Student: What surface does the binder cover on this target, a MarR family EPS-associated transcriptional regulator from Ahniella affigens?

Tutor: The site spans helices, strands and their neighbouring loops. All structures and binding outcomes here are computed, and none has been measured.

Student: The target sequence is: MPSSRPQSNRSNGHMARRAPKGGSVPRRQSGNLTSPAEQLRDAELQVLRLIEQEPALRQRDIAERLQLSLGKANYCIRALIELGWLAVQPIRNAANKLSYRYLLTAAGRNQRARAASVFLERKRREFQTLSAEIAELEHELARLTKEHP

The starting binder, a nanobody, is: QVQLQESGGGLVMTGGSLRLSCAVSGRSISDFVMAWFRQAPGKEREFVSGMIGFVGVTYSADSVKDRFTISRDKTKNTVYLQMNSLKPEDTAVYYCAAVDLSAVDDKIDPGDYSYWGQGTQVTVSS

Predicted starting complex, target first:
């Protein structure tokens, strides 16, 4: 069962210069050796990308688009707010009640290229690892077929 | 196991000021949308002011937005309502309420709040 924390367990997921909740990944094992974008999980990078493309999305919309629980989406959004890359804007409407949206800040937009690069590099390494495994299995099968015709 | 406890109510003269407190136990106020409601005798409970606890973004009812300010102290896990320029029509029982931020959508109705305090009386005399 490999998916205990598959796509989202990389970047600590909860940086408040402090830990994630008791979850799993230490928050800051490298300090200044890695950029903040390199410490984010894939889900957080995808949330940032989605909000840049569609600035008016709500937490529910983000969860639906990325197939996350509402709680997981909230977690990712809070991580990006702590970095200063997202902000919360209250929305006035006709109803006398609280309403809000999430927006990319100038800092978030400035970091978008690095975040995209981090995500791409993770996918390239994933592909490289899988390609190597396939090659090993192909060689193994060739040996078995040759030895046991 | 989440509990909300209001304090700071009392009798105050017209034009005076009062600060209400809502101490939260069991969980961090950063996990909630926090709000103040009030209920005057013979009237329905109405929204006063609310806050997204994680970021401190606020919204207040138009009738009070120039006079009341919601705020927080994360160290004390407490939300406040600073009430200035009080009028007799502000006389009511004031309630603190909370709902889990991860459980709500972009519009939060009074019926969405899961946790309520016992209320604190504010009386504004002429």
């Amino acid at each position: 069962m490999p998916s205990s924390r598959p796509q989202s367990n990389r970047s600590n997921g909860h940086m408040a210069r402090r830990a994630p909740k008791g979850g799993s990944v230490p928050r800051r094992q490298s300090g200044n050796l890695t950029s903040p974008a390199e410490q984010l999980r894939d889900a957080e990078l995808q949330v940032l990308r989605l909000i840049e493309q569609e600035p008016a999305l709500r937490q529910r919309d983000i969860a639906e688009r990325l197939q996350l629980s509402l709680g997981k989406a909230n977690y990712c959004i809070r991580a990006l707010i702590e970095l200063g890359w997202l902000a919360v804007q209250p929305i006035r409407n006709a109803a006398n009640k609280l309403s809000y949206r999430y927006l990319l800040t100038a800092a978030g937009r400035n970091q978008r290229a690095r975040a995209a690069s981090v995500f791409l590099e993770r996918k390239r390494r994933e592909f490289q690892t899988l390609s190597a495994e396939i090659a090993e299995l192909e060689h193994e099968l060739a040996r078995l077929t040759k030895e046991h015709p | 196991q989440v509990q909300l406890q209001e304090s700071g109510g009392g009798l105050v003269m017209t034009g005076g000021s009062l600060r209400l407190s809502c101490a939260v136990s069991g969980r961090s106020i950063s996990d909630f949308v926090m709000a103040w409601f009030r209920q005057a005798p013979g009237k329905e409970r109405e929204f006063v002011s609310g806050m997204i606890g994680f970021v401190g973004v606020t919204y207040s009812a138009d009738s009070v937005k120039d006079r009341f300010t919601i705020s927080r102290d994360k160290t004390k896990n407490t939300v406040y309502l600073q009430m200035n320029s009080l009028k007799p029509e502000d006389t009511a029982v004031y309630y603190c309420a909370a709902v889990d931020l991860s459980a709500v959508d972009d519009k939060i109705d009074p019926g969405d709040y899961s946790y309520w305090g016992q209320g604190t009386q504010v009386t504004v005399s002429s």

Numbering runs sequentially along each chain, without an antibody scheme. Each trial alters the template, meaning the best design so far. Can I order V104I, in CDR3, without worrying about losing binding?

Tutor: The starting design has no reliable pose, so V104 has no contacts to cite. Yes, predicted binding holds steady. The pose stays uncertain with the slightly larger isoleucine, and we keep the template.

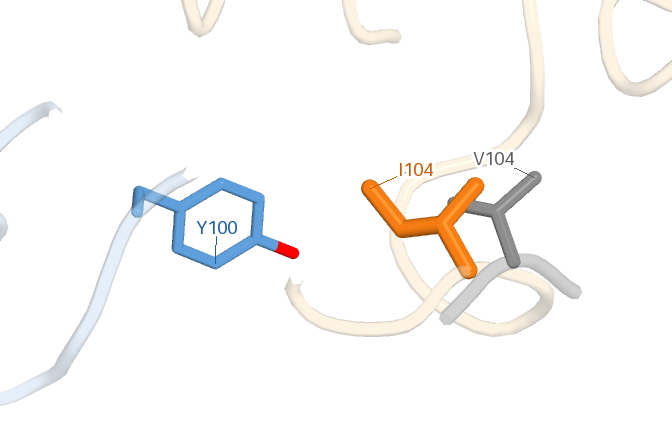
V104I near target Y100, with the old side chain gray, the new one orange and target residues blue. In every panel, a dashed line is a polar contact in that particular model; a bond that most other predictions lack is treated as absent in the text.

Student: Would F54L, in CDR2, leave the nanobody binding any differently?

Tutor: F54's partners are likewise uncertain. Yes, it is predicted to bind more weakly. Leucine removes an aromatic ring, but without a dependable pose, contacts cannot explain the loss.

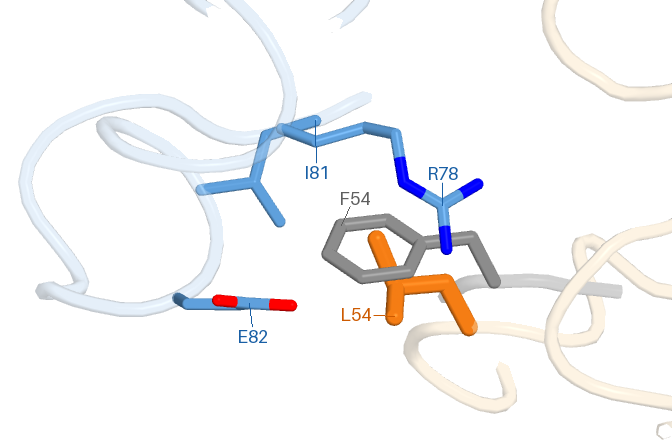
F54L with target R78, I81 and E82.

Student: Assess whether D106N, in CDR3, damages binding.

Tutor: D106 has no trustworthy contacts either. It doesn't; predicted binding improves greatly, making this the template. A definite pose emerges, with N106 against target R58 and Y100. It hydrogen-bonds to the backbones of target Q59 and Y100, and pairs its own backbone with Y100's. Asparagine's side chain can donate hydrogen bonds and carries no charge, which probably suits this position against the target's main chain.

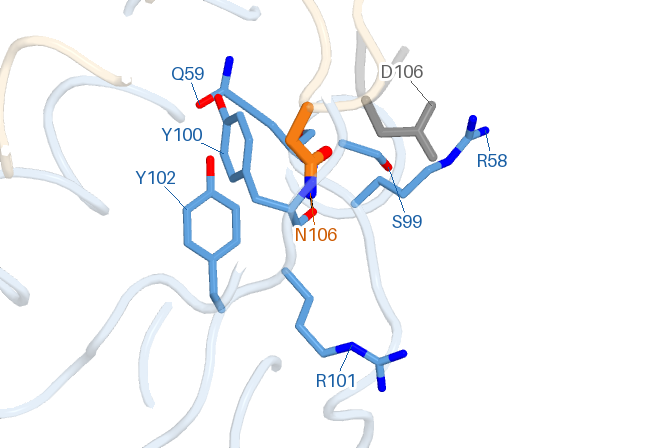
D106N with target R58, Q59 and S99 through Y102.

Student: I only have budget for variants that improve binding. Does F54D qualify?

Tutor: In this template, F54 rests on target R78, I81 and E82. It doesn't qualify; predicted binding goes down. Aspartate forms a salt bridge with R78 but leaves I81 and E82, and binder D62 loses its bridge to target R92. Since leucine also fell short, this helix seems to favor a broad aromatic face.

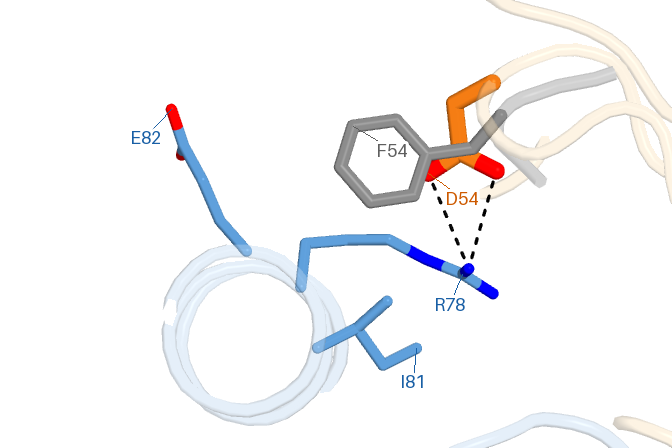
F54D with target R78, I81 and E82.

Student: Can I safely order V104L?

Tutor: V104 now hydrogen-bonds through its backbone to target Q59. No, binding likely drops. Leucine only grazes target Q59 and L70, while binder L101 loses its bond to Q59 and binder S102 leaves target N74. Leucine's shape may nudge the loop out of place.

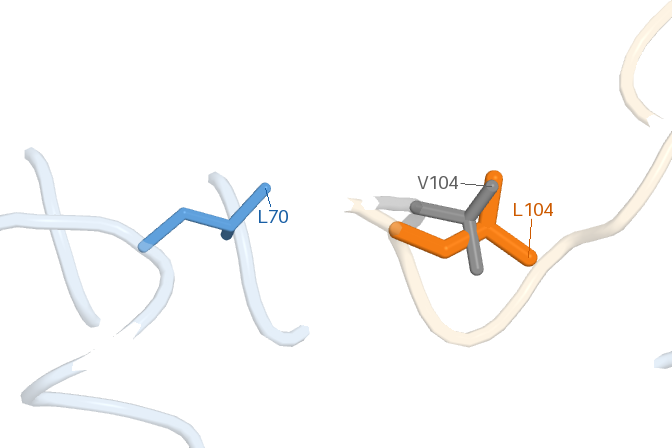
V104L near target L70, with the old binder laid onto the new pose.

Student: Would S102Q+D105Y, both in CDR3, change binding?

Tutor: S102 lies against target N74. D105 sits on target R58, forms a salt bridge with it, and hydrogen-bonds to the backbones of target Q59 and R60. Yes, predicted binding is far weaker. Q102 still meets N74, and Y105 lies against R58 and R60 with a backbone bond to target Y100. But the bridge is gone, as are the bonds from binder L101 and V104 to Q59. Added bulk may disturb the loop, though we cannot separate the substitutions.

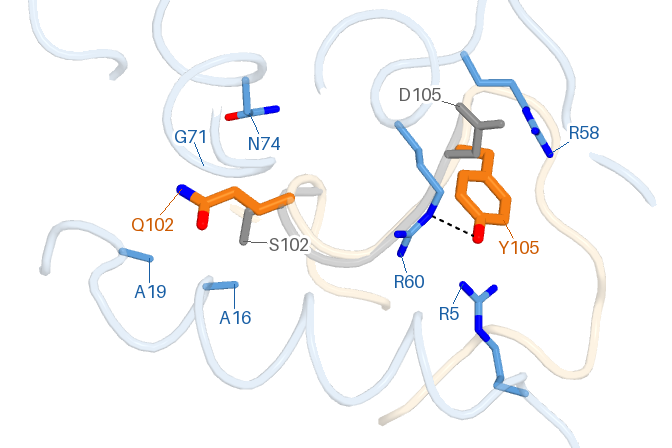
S102Q+D105Y with target residues including R58, R60 and N74, the old binder laid onto the new pose.

Student: Assess whether D105Q alone damages binding.

Tutor: It replaces the same aspartate that bridges to target R58. It does; predicted binding suffers. Glutamine still touches R58, but loses the bridge and the hydrogen bonds, and neighbouring V104 and N106 each lose a bond too. A longer, neutral side chain apparently takes up room without anchoring the loop.

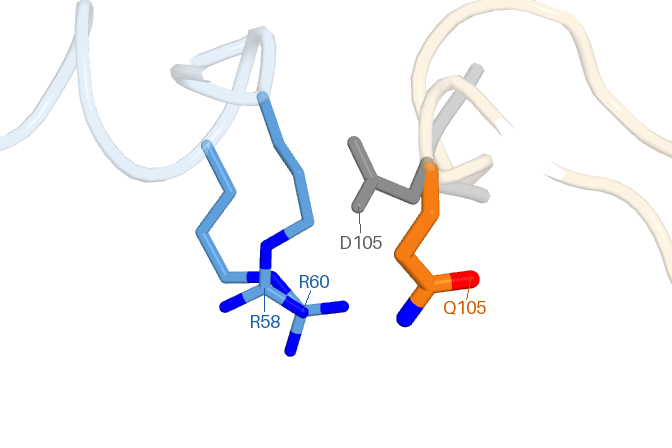
D105Q with target R58 and R60, the old binder laid onto the new pose.

Student: Does L101W, in CDR3, earn a place in my budget?

Tutor: L101 contributes a backbone hydrogen bond to target Q59. It qualifies; predicted binding rises sharply, and this becomes the template. Tryptophan keeps that bond, settles against target N74, R78 and Y100, and hydrogen-bonds to Y100. Binder N106 also gains a bond to target Y102, and binder K107 reaches target K97. The large indole probably fills space between helix and strand that leucine left open.

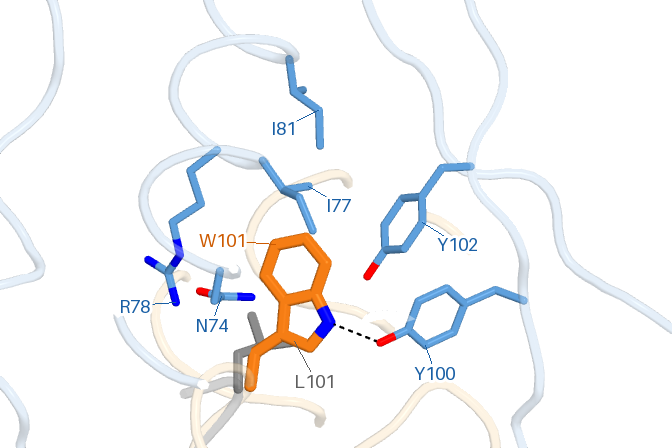
L101W with target residues including N74, R78, Y100 and Y102, the old binder laid onto the new pose.

Student: Can I order R27S, in CDR1, without losing binding?

Tutor: R27 has no lasting contact with the target. Yes, binding should hold steady. Serine has none either, so the charge here seems unimportant. The template stays.

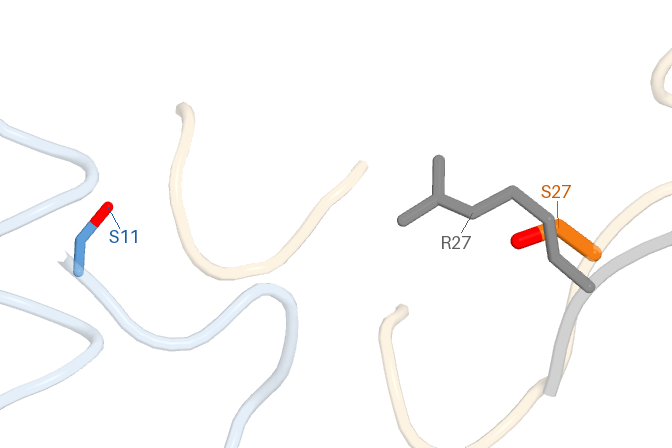
R27S with target S11.

Student: Would S30R+Y59N, in CDR1 and CDR2, bind any differently?

Tutor: S30 only brushes target R78. Binder Y59 lies across target I91, R92, K97 and L98 and hydrogen-bonds to the backbone of target N93. No, the prediction is essentially unchanged. R30 gains a salt bridge with target E82, while N59 gives up the ring's packing and bonds to the I91 backbone. A gain may offset a loss, but neither is isolated, and neither is kept.

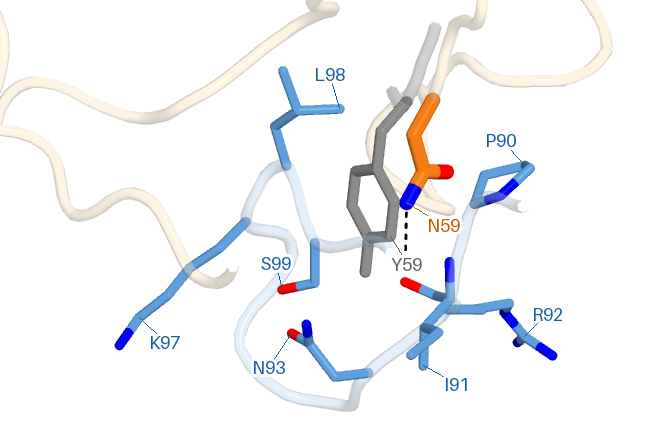
Y59N with target P90 through N93 and K97 through S99.

Student: Assess whether I52N+Y59S, both in CDR2, damages binding.

Tutor: I52 nestles against target L98 and Y100, and Y59 covers the loop just described. It does; predicted binding falls. N52 hydrogen-bonds to Y100, S59 touches only L98, and binder W101 loses its packing on Y100. Despite some new contacts elsewhere, two small polar residues probably cover this partly hydrophobic surface less well. Either substitution could be responsible.

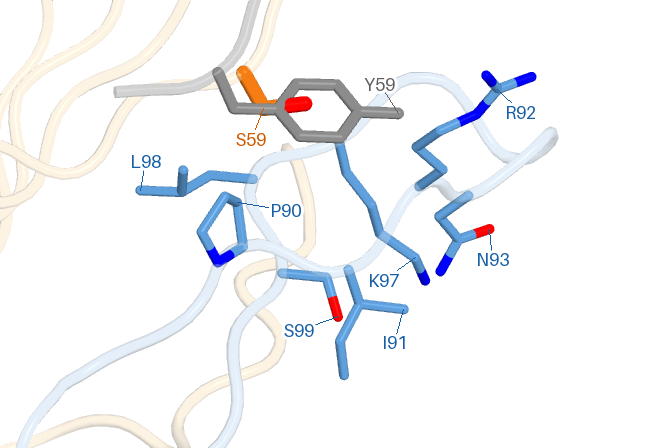
Y59S with target P90 through N93 and K97 through S99.

Student: Does V104A+D105G qualify for my improvements-only budget?

Tutor: V104 has its backbone bond to target Q59. D105 now forms salt bridges with target R58 and R60 and bonds to the R60 backbone. It qualifies; predicted binding goes up, and the pair enters the template. A104 just skims target Y100, while the G105 backbone hydrogen-bonds to it. Binder N106 gains a bond to the backbone of target L57, V33 meets target L98, and W101 shifts from target Q59 and N74 toward I77.

So the salt bridges are dispensable in this combination. Smaller residues may let the loop settle against the strand, which fits the setbacks with V104L and D105Q, though neither substitution can take the credit alone.

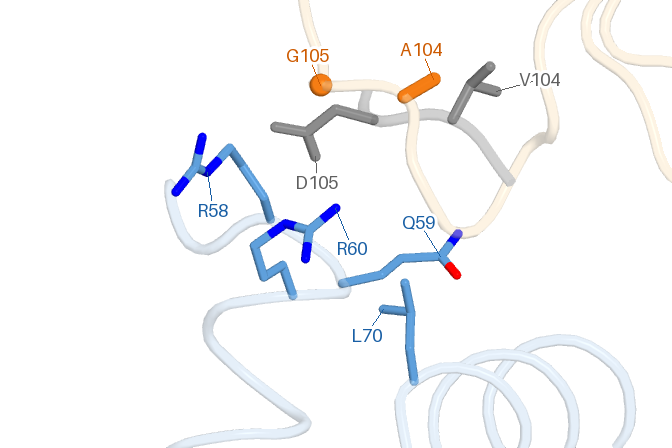
V104A+D105G with target R58, Q59, R60 and L70.

Student: Can I order W101Y without worry?

Tutor: W101 now presses on target I77 and hydrogen-bonds to target Y100. No, binding is expected to drop steeply. Tyrosine contacts target R78, Y100 and Y102 and bonds to Y102, but misses I77. Binder N106 and K107 also lose contacts with target S99. A single ring apparently cannot reproduce the indole's fit.

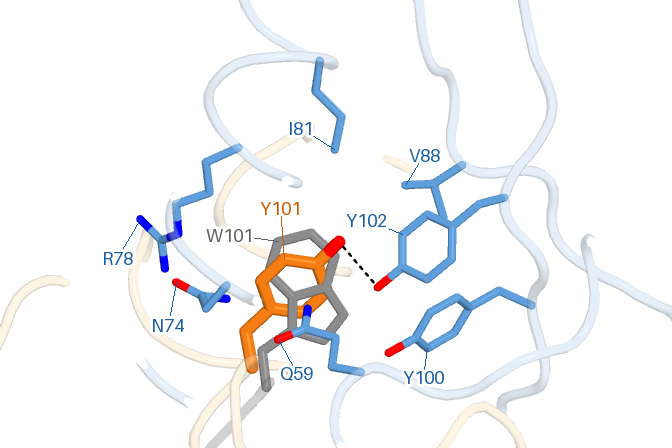
W101Y with target residues including R78, Y100 and Y102.

Student: Would W101H+D109Q, both in CDR3, bind differently?

Tutor: W101 has those same I77 and Y100 contacts, and D109 forms a salt bridge with target K97. Yes, far more weakly in the prediction. Histidine hydrogen-bonds to target N74 instead, Q109 touches K97 without the bridge, and framework A61 and D62 let go of target N96. Losing the indole is a plausible cause given W101Y, but the lost charge may also matter.

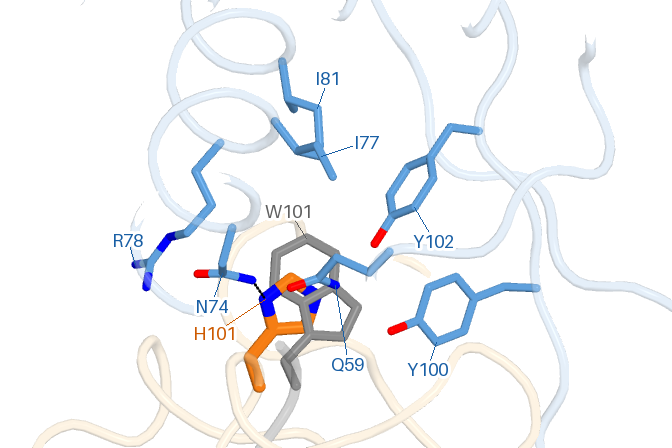
W101H with target residues including N74, I77 and Y100.

Student: Assess whether S102A damages binding.

Tutor: S102 sits against target L70 and N74. It doesn't; predicted binding is stable. Alanine keeps both contacts, suggesting the hydroxyl adds little. The template is unchanged.

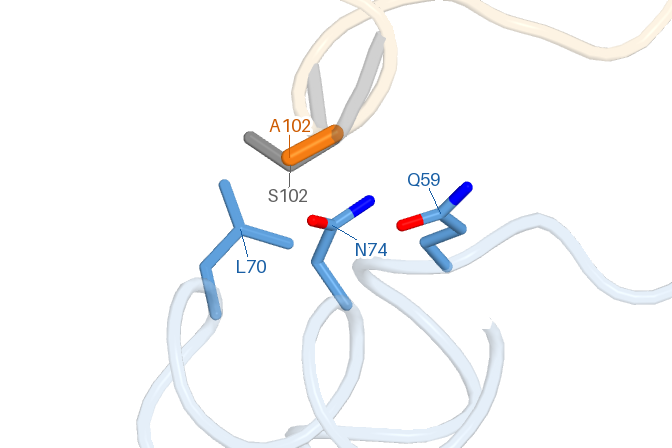
S102A with target Q59, L70 and N74.

Student: Is S30P worth my budget as an improvement?

Tutor: The S30 backbone now hydrogen-bonds to target R78. It isn't; predicted binding is flat. Proline loses that bond and hardly reaches R78, so the bond probably contributes little.

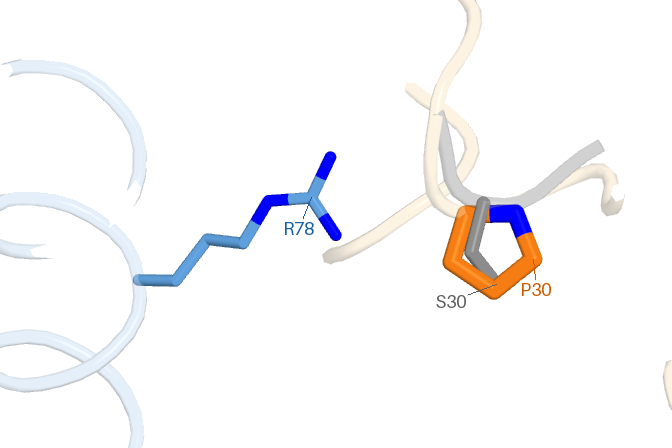
S30P with target R78.

Student: Can I order T58A+K107T, in CDR2 and CDR3, without losing binding?

Tutor: T58 makes only glancing contact with target P90, and K107 lies along target K97 and S99. Yes, binding should hold. A58 stays peripheral, while T107 keeps both contacts and adds a hydrogen bond to S99. That brings no evident benefit in this pair, so the template stands.

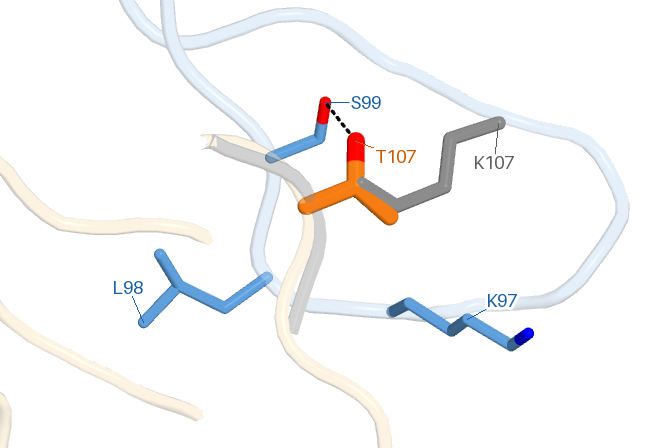
K107T with target K97, L98 and S99.

Student: Would M34F, in CDR1, make any difference?

Tutor: M34 scarcely touches target L98. No, essentially none is predicted. Phenylalanine stays just as marginal, which probably explains the tolerance, although binder D62 loses its backbone bond to target N96. It is not kept.

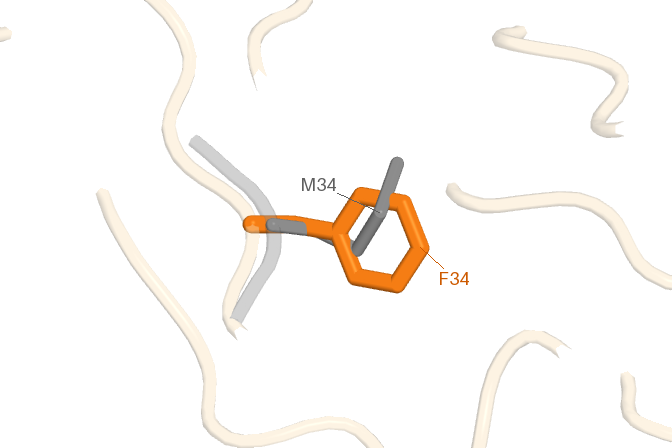
M34F, with no target residue close enough to be drawn.

Student: Which design comes out best?

Tutor: The one carrying L101W+V104A+D105G+D106N, with a confidently modelled interface and far better predicted binding than the start: QVQLQESGGGLVMTGGSLRLSCAVSGRSISDFVMAWFRQAPGKEREFVSGMIGFVGVTYSADSVKDRFTISRDKTKNTVYLQMNSLKPEDTAVYYCAAVDWSAAGNKIDPGDYSYWGQGTQVTVSS

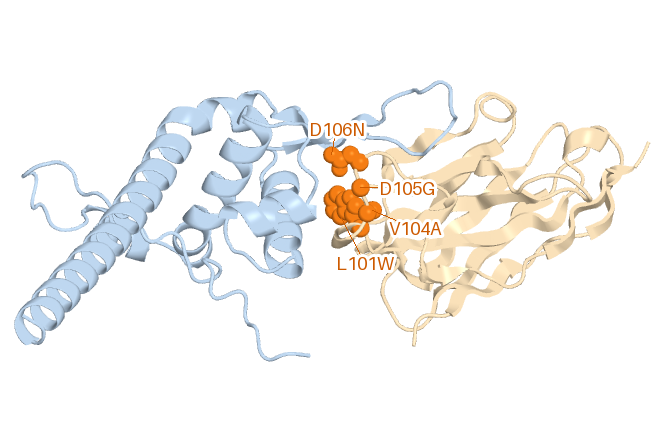
The final complex, target pale blue and binder pale orange, with side chains that differ from the start as orange spheres.

Student: What does this target want from a binder?

Tutor: The predictions favor a CDR3 that pairs its backbone with target L98 through Y100, using binder positions 105, 106 and 108. They favor asparagine at 106 for main-chain hydrogen bonds, small residues together at 104 and 105, and tryptophan at 101 against target I77 and Y100. In CDR2, they favor phenylalanine at 54 over target R78, I81 and E82.

Binder I52, Y59 and D109 make useful-looking contacts with target Y100, the I91 to L98 loop and K97 respectively, but were only changed in pairs. Binder positions 27, 30, 34, 58, 102 and 107 look more forgiving. The predictions argue against leucine at 104, long side chains at 105, smaller residues at 101, and trading the ring at 54 for a salt bridge.